# Binder substitutions against a Mor transcription activator family protein

The target is a Mor transcription activator family protein from Candidatus Accumulibacter.

Target sequence: MQRLTPEDCAAISGCLPYTALALIKALGAVPACTLINERPGITIVIPKHPNANASGAKRWAELAALIGDPAMQILAATWGGEPFSVPVCKKAREELRARRIRGHWDRLVNGEGLSGRQAVYEIGLLEAPITSRAIELICGRADEGHGGHGPVQAGLF

Starting minibinder sequence: SLTPEEAKAAFEGLLRIYQENDDLSPEQLNAIASGMEALIPNAPEEYKEMIKENADYLRLIAR

Modelled complex:
Amino acid sequence: MQRLTPEDCAAISGCLPYTALALIKALGAVPACTLINERPGITIVIPKHPNANASGAKRWAELAALIGDPAMQILAATWGGEPFSVPVCKKAREELRARRIRGHWDRLVNGEGLSGRQAVYEIGLLEAPITSRAIELICGRADEGHGGHGPVQAGLF
Amino acid sequence: SLTPEEAKAAFEGLLRIYQENDDLSPEQLNAIASGMEALIPNAPEEYKEMIKENADYLRLIAR
Repeated sequence: MQRLTPEDCAAISGCLPYTALALIKALGAVPACTLINERPGITIVIPKHPNANASGAKRWAELAALIGDPAMQILAATWGGEPFSVPVCKKAREELRARRIRGHWDRLVNGEGLSGRQAVYEIGLLEAPITSRAIELICGRADEGHGGHGPVQAGLF
Repeated sequence: SLTPEEAKAAFEGLLRIYQENDDLSPEQLNAIASGMEALIPNAPEEYKEMIKENADYLRLIAR
């Protein structure tokens, strides 16, 4: 599964689920991406305190090793004591792959002068497993999930 | 000349502005990032990486 980076999250925020956006806002993009990449789809009971009990202390130590102490403190303060389902971010990962495929198309057809048929074959080799039909459908669509700015909030600075 | 505690508090204030506002302009996001970066030399050692990572992310979303 393609890993998410902070750069990916900034570029494709429109494809991120609310929970991923909430993690980024709360923990920062680096710890959030680490959690999403290393524990996708896993439900974690977030400990409130590092020393609550043996299982809670082990869970705290594992999470803190993964995302760092400052992010672990925030995670516990925000979601402690409750089950937390780490988002898979399937839509975002699929769109990142789609953007990569469209990038190969542009390079091969517009940069290297391949025919569309030749480009589909080469992309199939690069992205296997994938069907030629799926490649054609992906290349017929525009990029999605661009980070959008709402109206500029005047006077904040 | 900021103390580490003052630098930490200033970072937390800047972060809160970002966290509480969904409509910041690219100019505002870059200004917050610049403010965060200026704090790094005086911030507690264990916070320096987090401050840099947050500033870098704000610059990414400001693009």

All structures and outcomes here are computed rather than measured, with each predicted complex scored at its interface.

## Helix 1 and helix 3 at the target surface

L15F is superior to the starting design by the score and becomes the parent. On binder helix 1, Leu15 makes no consistent contact with the target, whereas Phe15 rests against target Ala26. The larger ring probably reaches a nonpolar surface that leucine leaves uncovered.

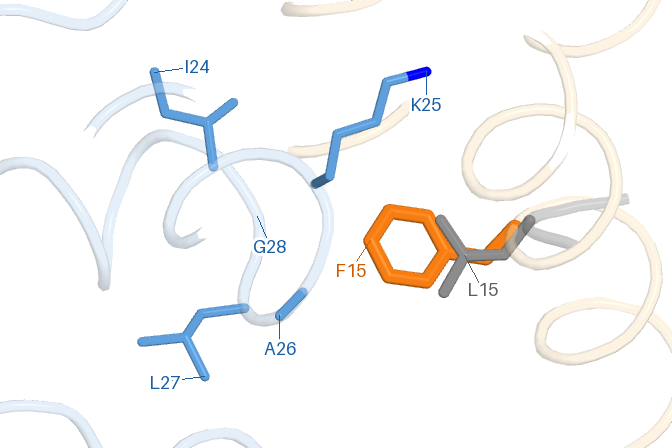
L15F beside target Lys25, Ala26 and Leu27, with the old side chain gray, the new one orange and target residues blue. Throughout, dashed lines are the polar contacts of just the one model drawn; some don't hold up in repeat predictions, and the text doesn't count them.

E53D+L60Y is expected to hurt greatly and is dropped. On the parent's helix 3, Glu53 lies against target Val30, and Leu60 against target Pro6 and Glu7. The variant has no reliably predicted binding arrangement, and this pair alone cannot separate the shorter acid from the bulkier ring.

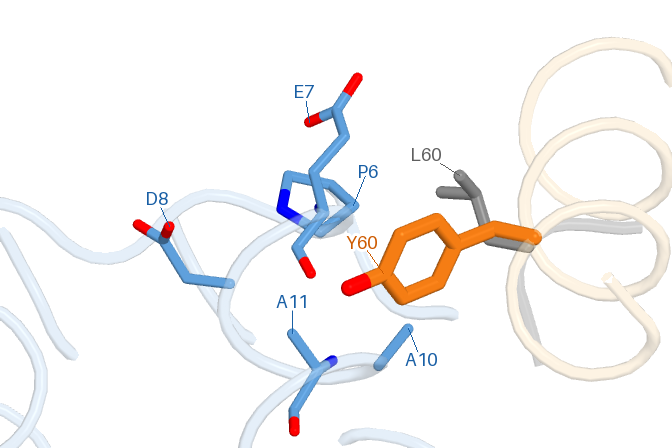
L60Y near target Pro6, Glu7 and Ala10, with the variant laid onto the parent's pose.

N54Q leaves the score about level, so the parent keeps Asn54. Either amide only grazes target Gly28 and Ala29, and the extra length of glutamine finds no new partner.

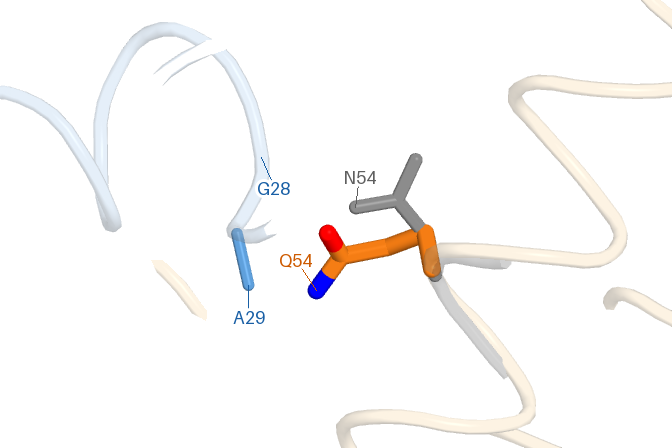
N54Q beside target Gly28 and Ala29.

## The binder loop and the middle of helix 3

By the score, L24Q+Y57V is far inferior to the parent. In the parent, loop residue Leu24 forms a backbone hydrogen bond to target His149, and Tyr57 on helix 3 covers target Pro6, Ala10, Ile24 and Ala29. The variant cannot be placed with confidence. Valine may be too small for that nonpolar patch, although the loop substitution could also be responsible.

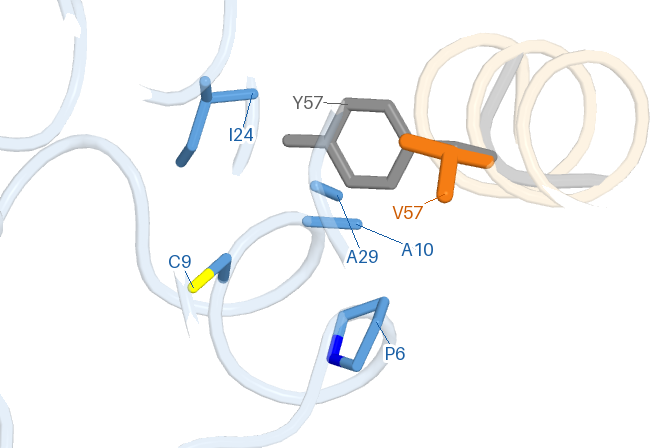
Y57V among target Pro6, Ala10, Ile24 and Ala29, with the variant laid onto the parent's pose.

E53A is expected to hurt, and Glu53 stays in the binder. Alanine still touches target Val30, as glutamate does, so no lost partner explains the decline. A longer or more polar side chain may suit this position better.

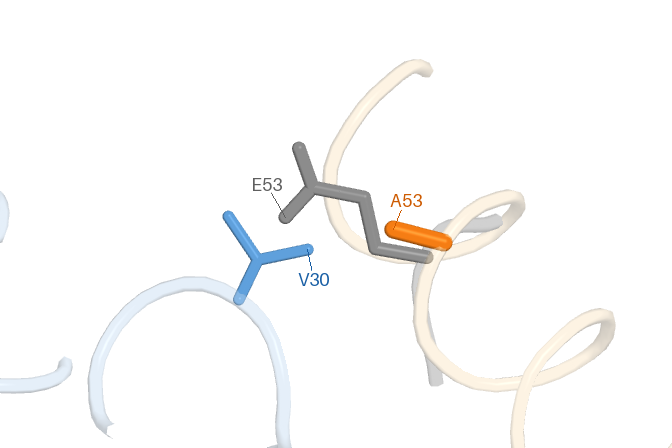
E53A next to target Val30.

L24K is far inferior by the score and is set aside. The parent's hydrogen bond to target His149 uses backbone atoms that lysine also has, yet the variant's placement becomes uncertain. The contacts do not explain this; possibly leucine helps hold the binder's loop in shape, a role that a charged side chain would fill poorly.

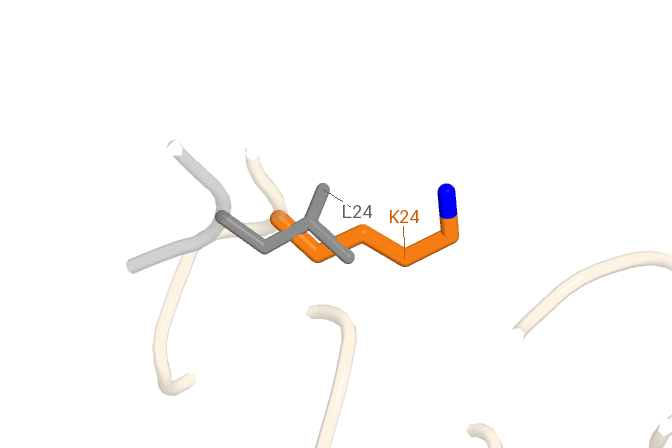
L24K in the binder, with no target residue close enough to be drawn.

N54T is expected to hurt and is not kept. The light touch of binder Asn54 on target Gly28 and Ala29 gives way to no lasting contact. Threonine branches close to the backbone and may reach the target less readily than asparagine or glutamine.

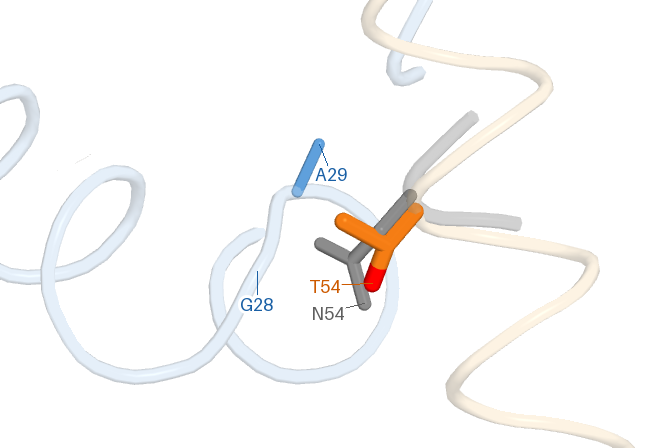
N54T near target Gly28 and Ala29.

## The target patches around Pro6 and Ile74

E12M+Y57W is superior by the score, and both substitutions pass into the parent. Binder Trp57 keeps the tyrosine's contacts with target Pro6, Ala10, Ile24 and Ala29 and adds Cys9. On helix 1, Met12 brushes target Ile74, where Glu12 had no regular partner.

Elsewhere, binder Asn21 loses a backbone hydrogen bond to target Lys25, and binder Pro26 and Ile61 lose contact with target His149 and Ala10, respectively. Broader nonpolar coverage plausibly outweighs these losses, but neither substitution can be credited alone.

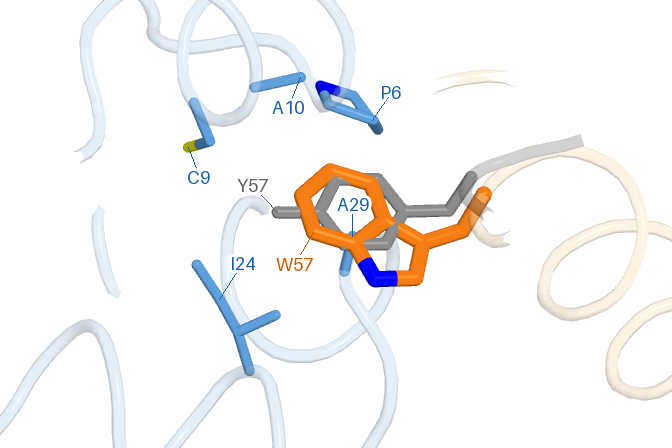
Y57W among target Pro6, Cys9, Ala10, Ile24 and Ala29.

L60R is expected to hurt severely, so the parent stands. Binder Leu60 now sits against target Pro6, Glu7 and Ala10, while the arginine variant yields no dependable pose. Although arginine could in principle pair with target Glu7, the site appears to prefer a compact nonpolar group.

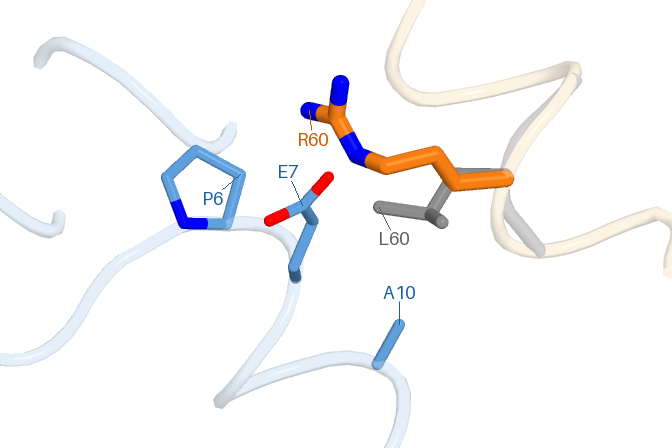
L60R near target Pro6, Glu7 and Ala10, with the variant laid onto the parent's pose.

M12W is far inferior by the score and is discarded. Where binder Met12 only skims target Ile74, Trp12 presses on both Pro70 and Ile74. Binder Phe15 also gains contact with target Gly28, and binder Asn21 recovers its backbone hydrogen bond to target Lys25. The pose shifts, however, which suggests that making room for the large ring compromises the overall fit despite the added contacts.

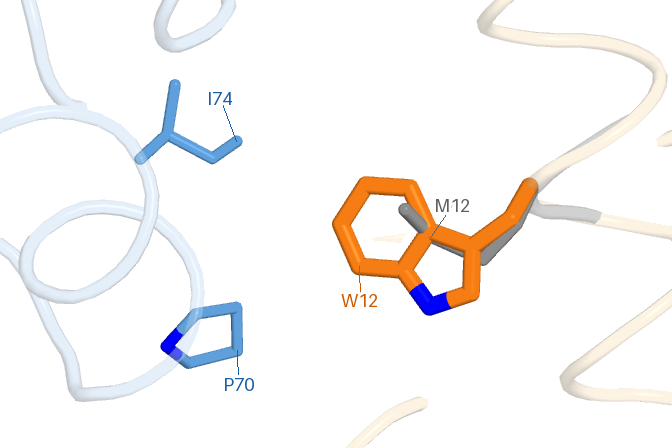
M12W beside target Pro70 and Ile74, with the parent laid onto the new pose.

E53N+W57F is expected to make little difference and is not carried forward. Binder Asn53 preserves the contact with target Val30. Phe57 covers the same target residues as tryptophan except Cys9, and binder Ile61 regains target Ala10. A smaller aromatic ring thus seems adequate, although the two substitutions could offset each other.

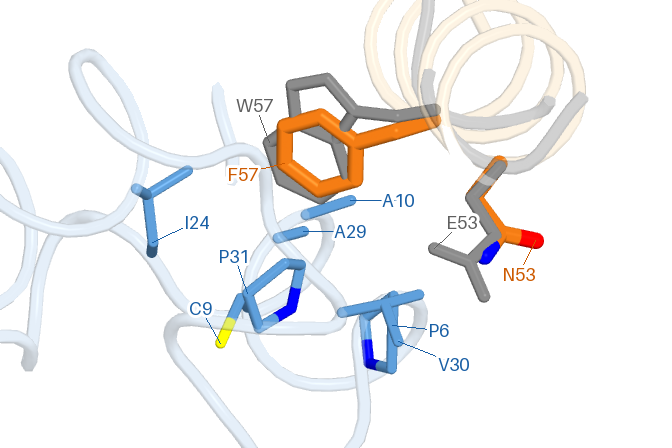
E53N+W57F with target Pro6, Cys9, Ala10, Ile24, Ala29 and Val30.

## The target surface from Lys25 to Pro31 and around Pro70

With Y18Q+L60F, the design is far inferior by the score, and neither substitution is kept. The parent's Tyr18, on helix 1, lies along target Lys25 and makes a backbone hydrogen bond to it, while Leu60 meets target Pro6, Glu7 and Ala10. No trustworthy arrangement emerges for the variant. Lost ring packing at position 18, crowding at position 60, or both could account for this.

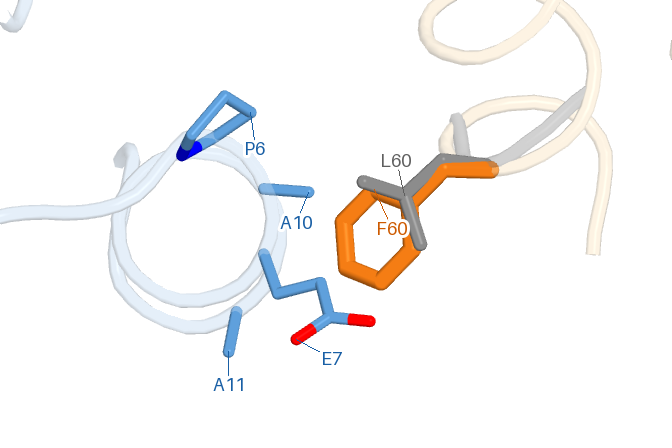
L60F near target Pro6, Glu7 and Ala10, with the variant laid onto the parent's pose.

F15I is expected to hurt greatly, and the binder retains Phe15. That ring contacts target Ala26, whereas the isoleucine variant cannot be positioned reliably. Together with the leucine result, this suggests that hydrophobicity is not enough here and that the ring's reach or flat shape matters.

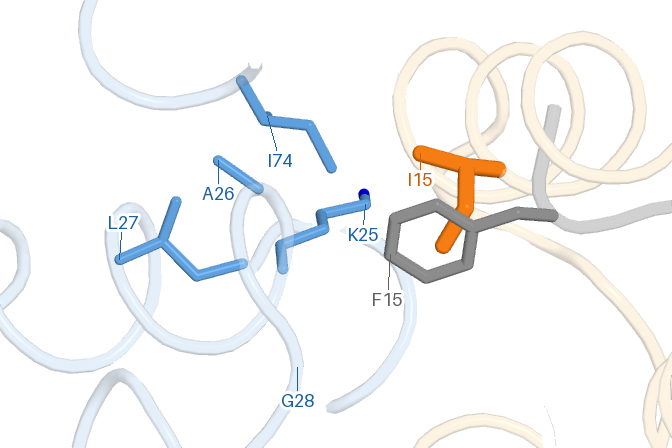
F15I near target Lys25, Ala26, Leu27 and Ile74.

E53D alone is comparable by the score, leaving the parent unchanged. Aspartate meets target Val30 as glutamate does. This points to L60Y as the likelier source of harm in E53D+L60Y, though that pair was made on an earlier parent.

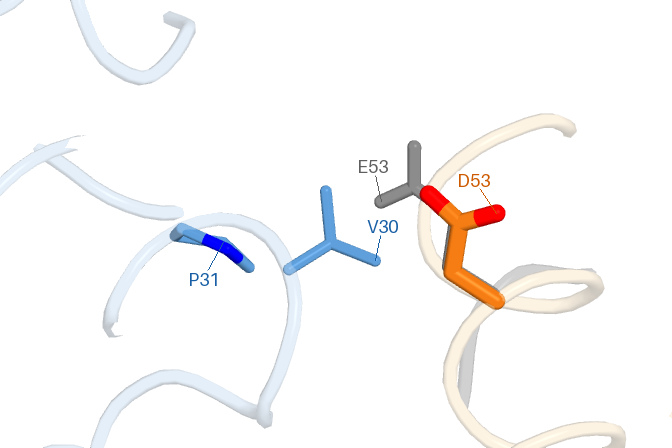
E53D beside target Val30 and Pro31.

M50F is expected to help and is carried into the parent. On binder helix 3, Met50 contacts only target Pro70, while Phe50 nestles among target Leu27, Pro31, Pro70, Ala71 and Ile74. The rigid ring probably fills this nonpolar recess between target helices more completely than the slender methionine.

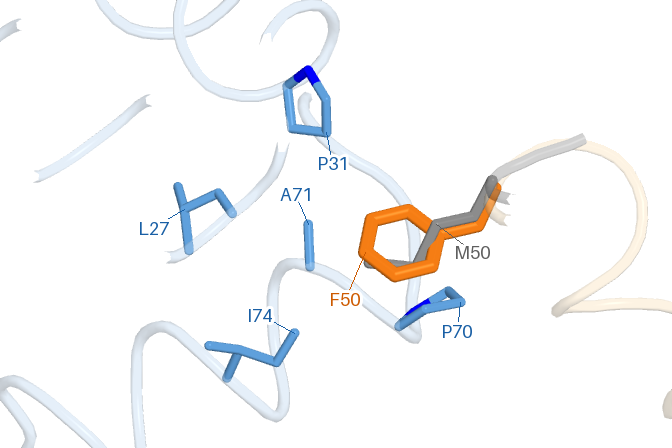
M50F among target Leu27, Pro31, Pro70, Ala71 and Ile74.

E53Q is about neutral by the score and is not adopted. Glutamine maintains the contact with target Val30 at nearly the same size as glutamate, so the negative charge appears dispensable.

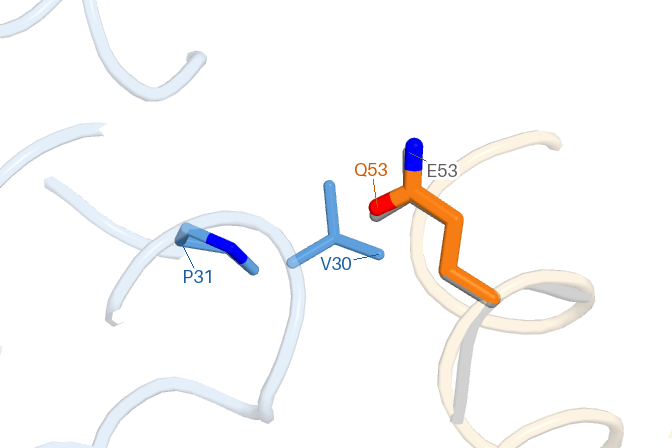
E53Q beside target Val30 and Pro31.

## The whole interface

The best design carries E12M+L15F+M50F+Y57W. It is far superior to the starting design by the score, and its interface is predicted with confidence.

Final sequence: SLTPEEAKAAFMGLFRIYQENDDLSPEQLNAIASGMEALIPNAPEEYKEFIKENADWLRLIAR

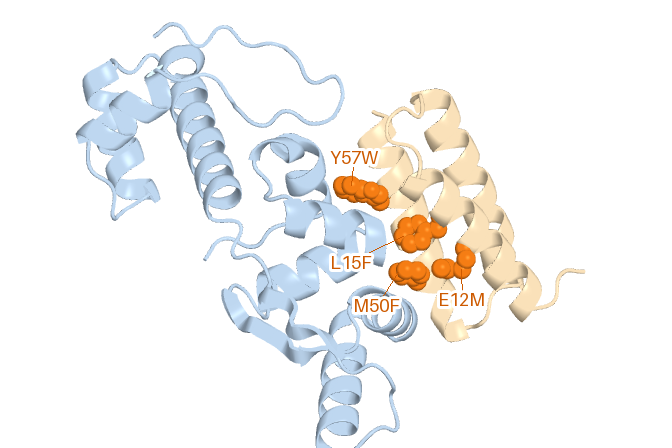
The final complex, with the target pale blue, the binder pale orange and side chains that differ from the start as orange spheres.

The predictions favor aromatic binder side chains on the target's nonpolar surfaces. Phe50 occupies the recess around target Leu27, Pro31 and Pro70, and Phe15 covers target Ala26. Trp57 spans the patch formed by target Pro6, Cys9, Ala10, Ile24 and Ala29; phenylalanine may also serve, though position 57 changes only in paired substitutions. Beside it, binder position 60 is best left as leucine.

Polar contacts center on target Lys25, which forms hydrogen bonds with binder Tyr18 and Gln19 and a salt bridge with binder Asp22. Gln19 also bonds to the backbone of target Ala26, and binder Tyr47 leans on target Pro70, but none of these binder residues is tested alone. The predictions favor an acid or amide at binder position 53, an amide at 54 and leucine at 24.

In the binder, they disfavor tryptophan at 12, leucine or isoleucine at 15, lysine at 24, alanine at 53, threonine at 54 and arginine at 60. Paired substitutions also cast doubt on glutamine at 18 or 24, valine at 57 and aromatic rings at 60. Added bulk is expected to help only where the target appears to have room for it.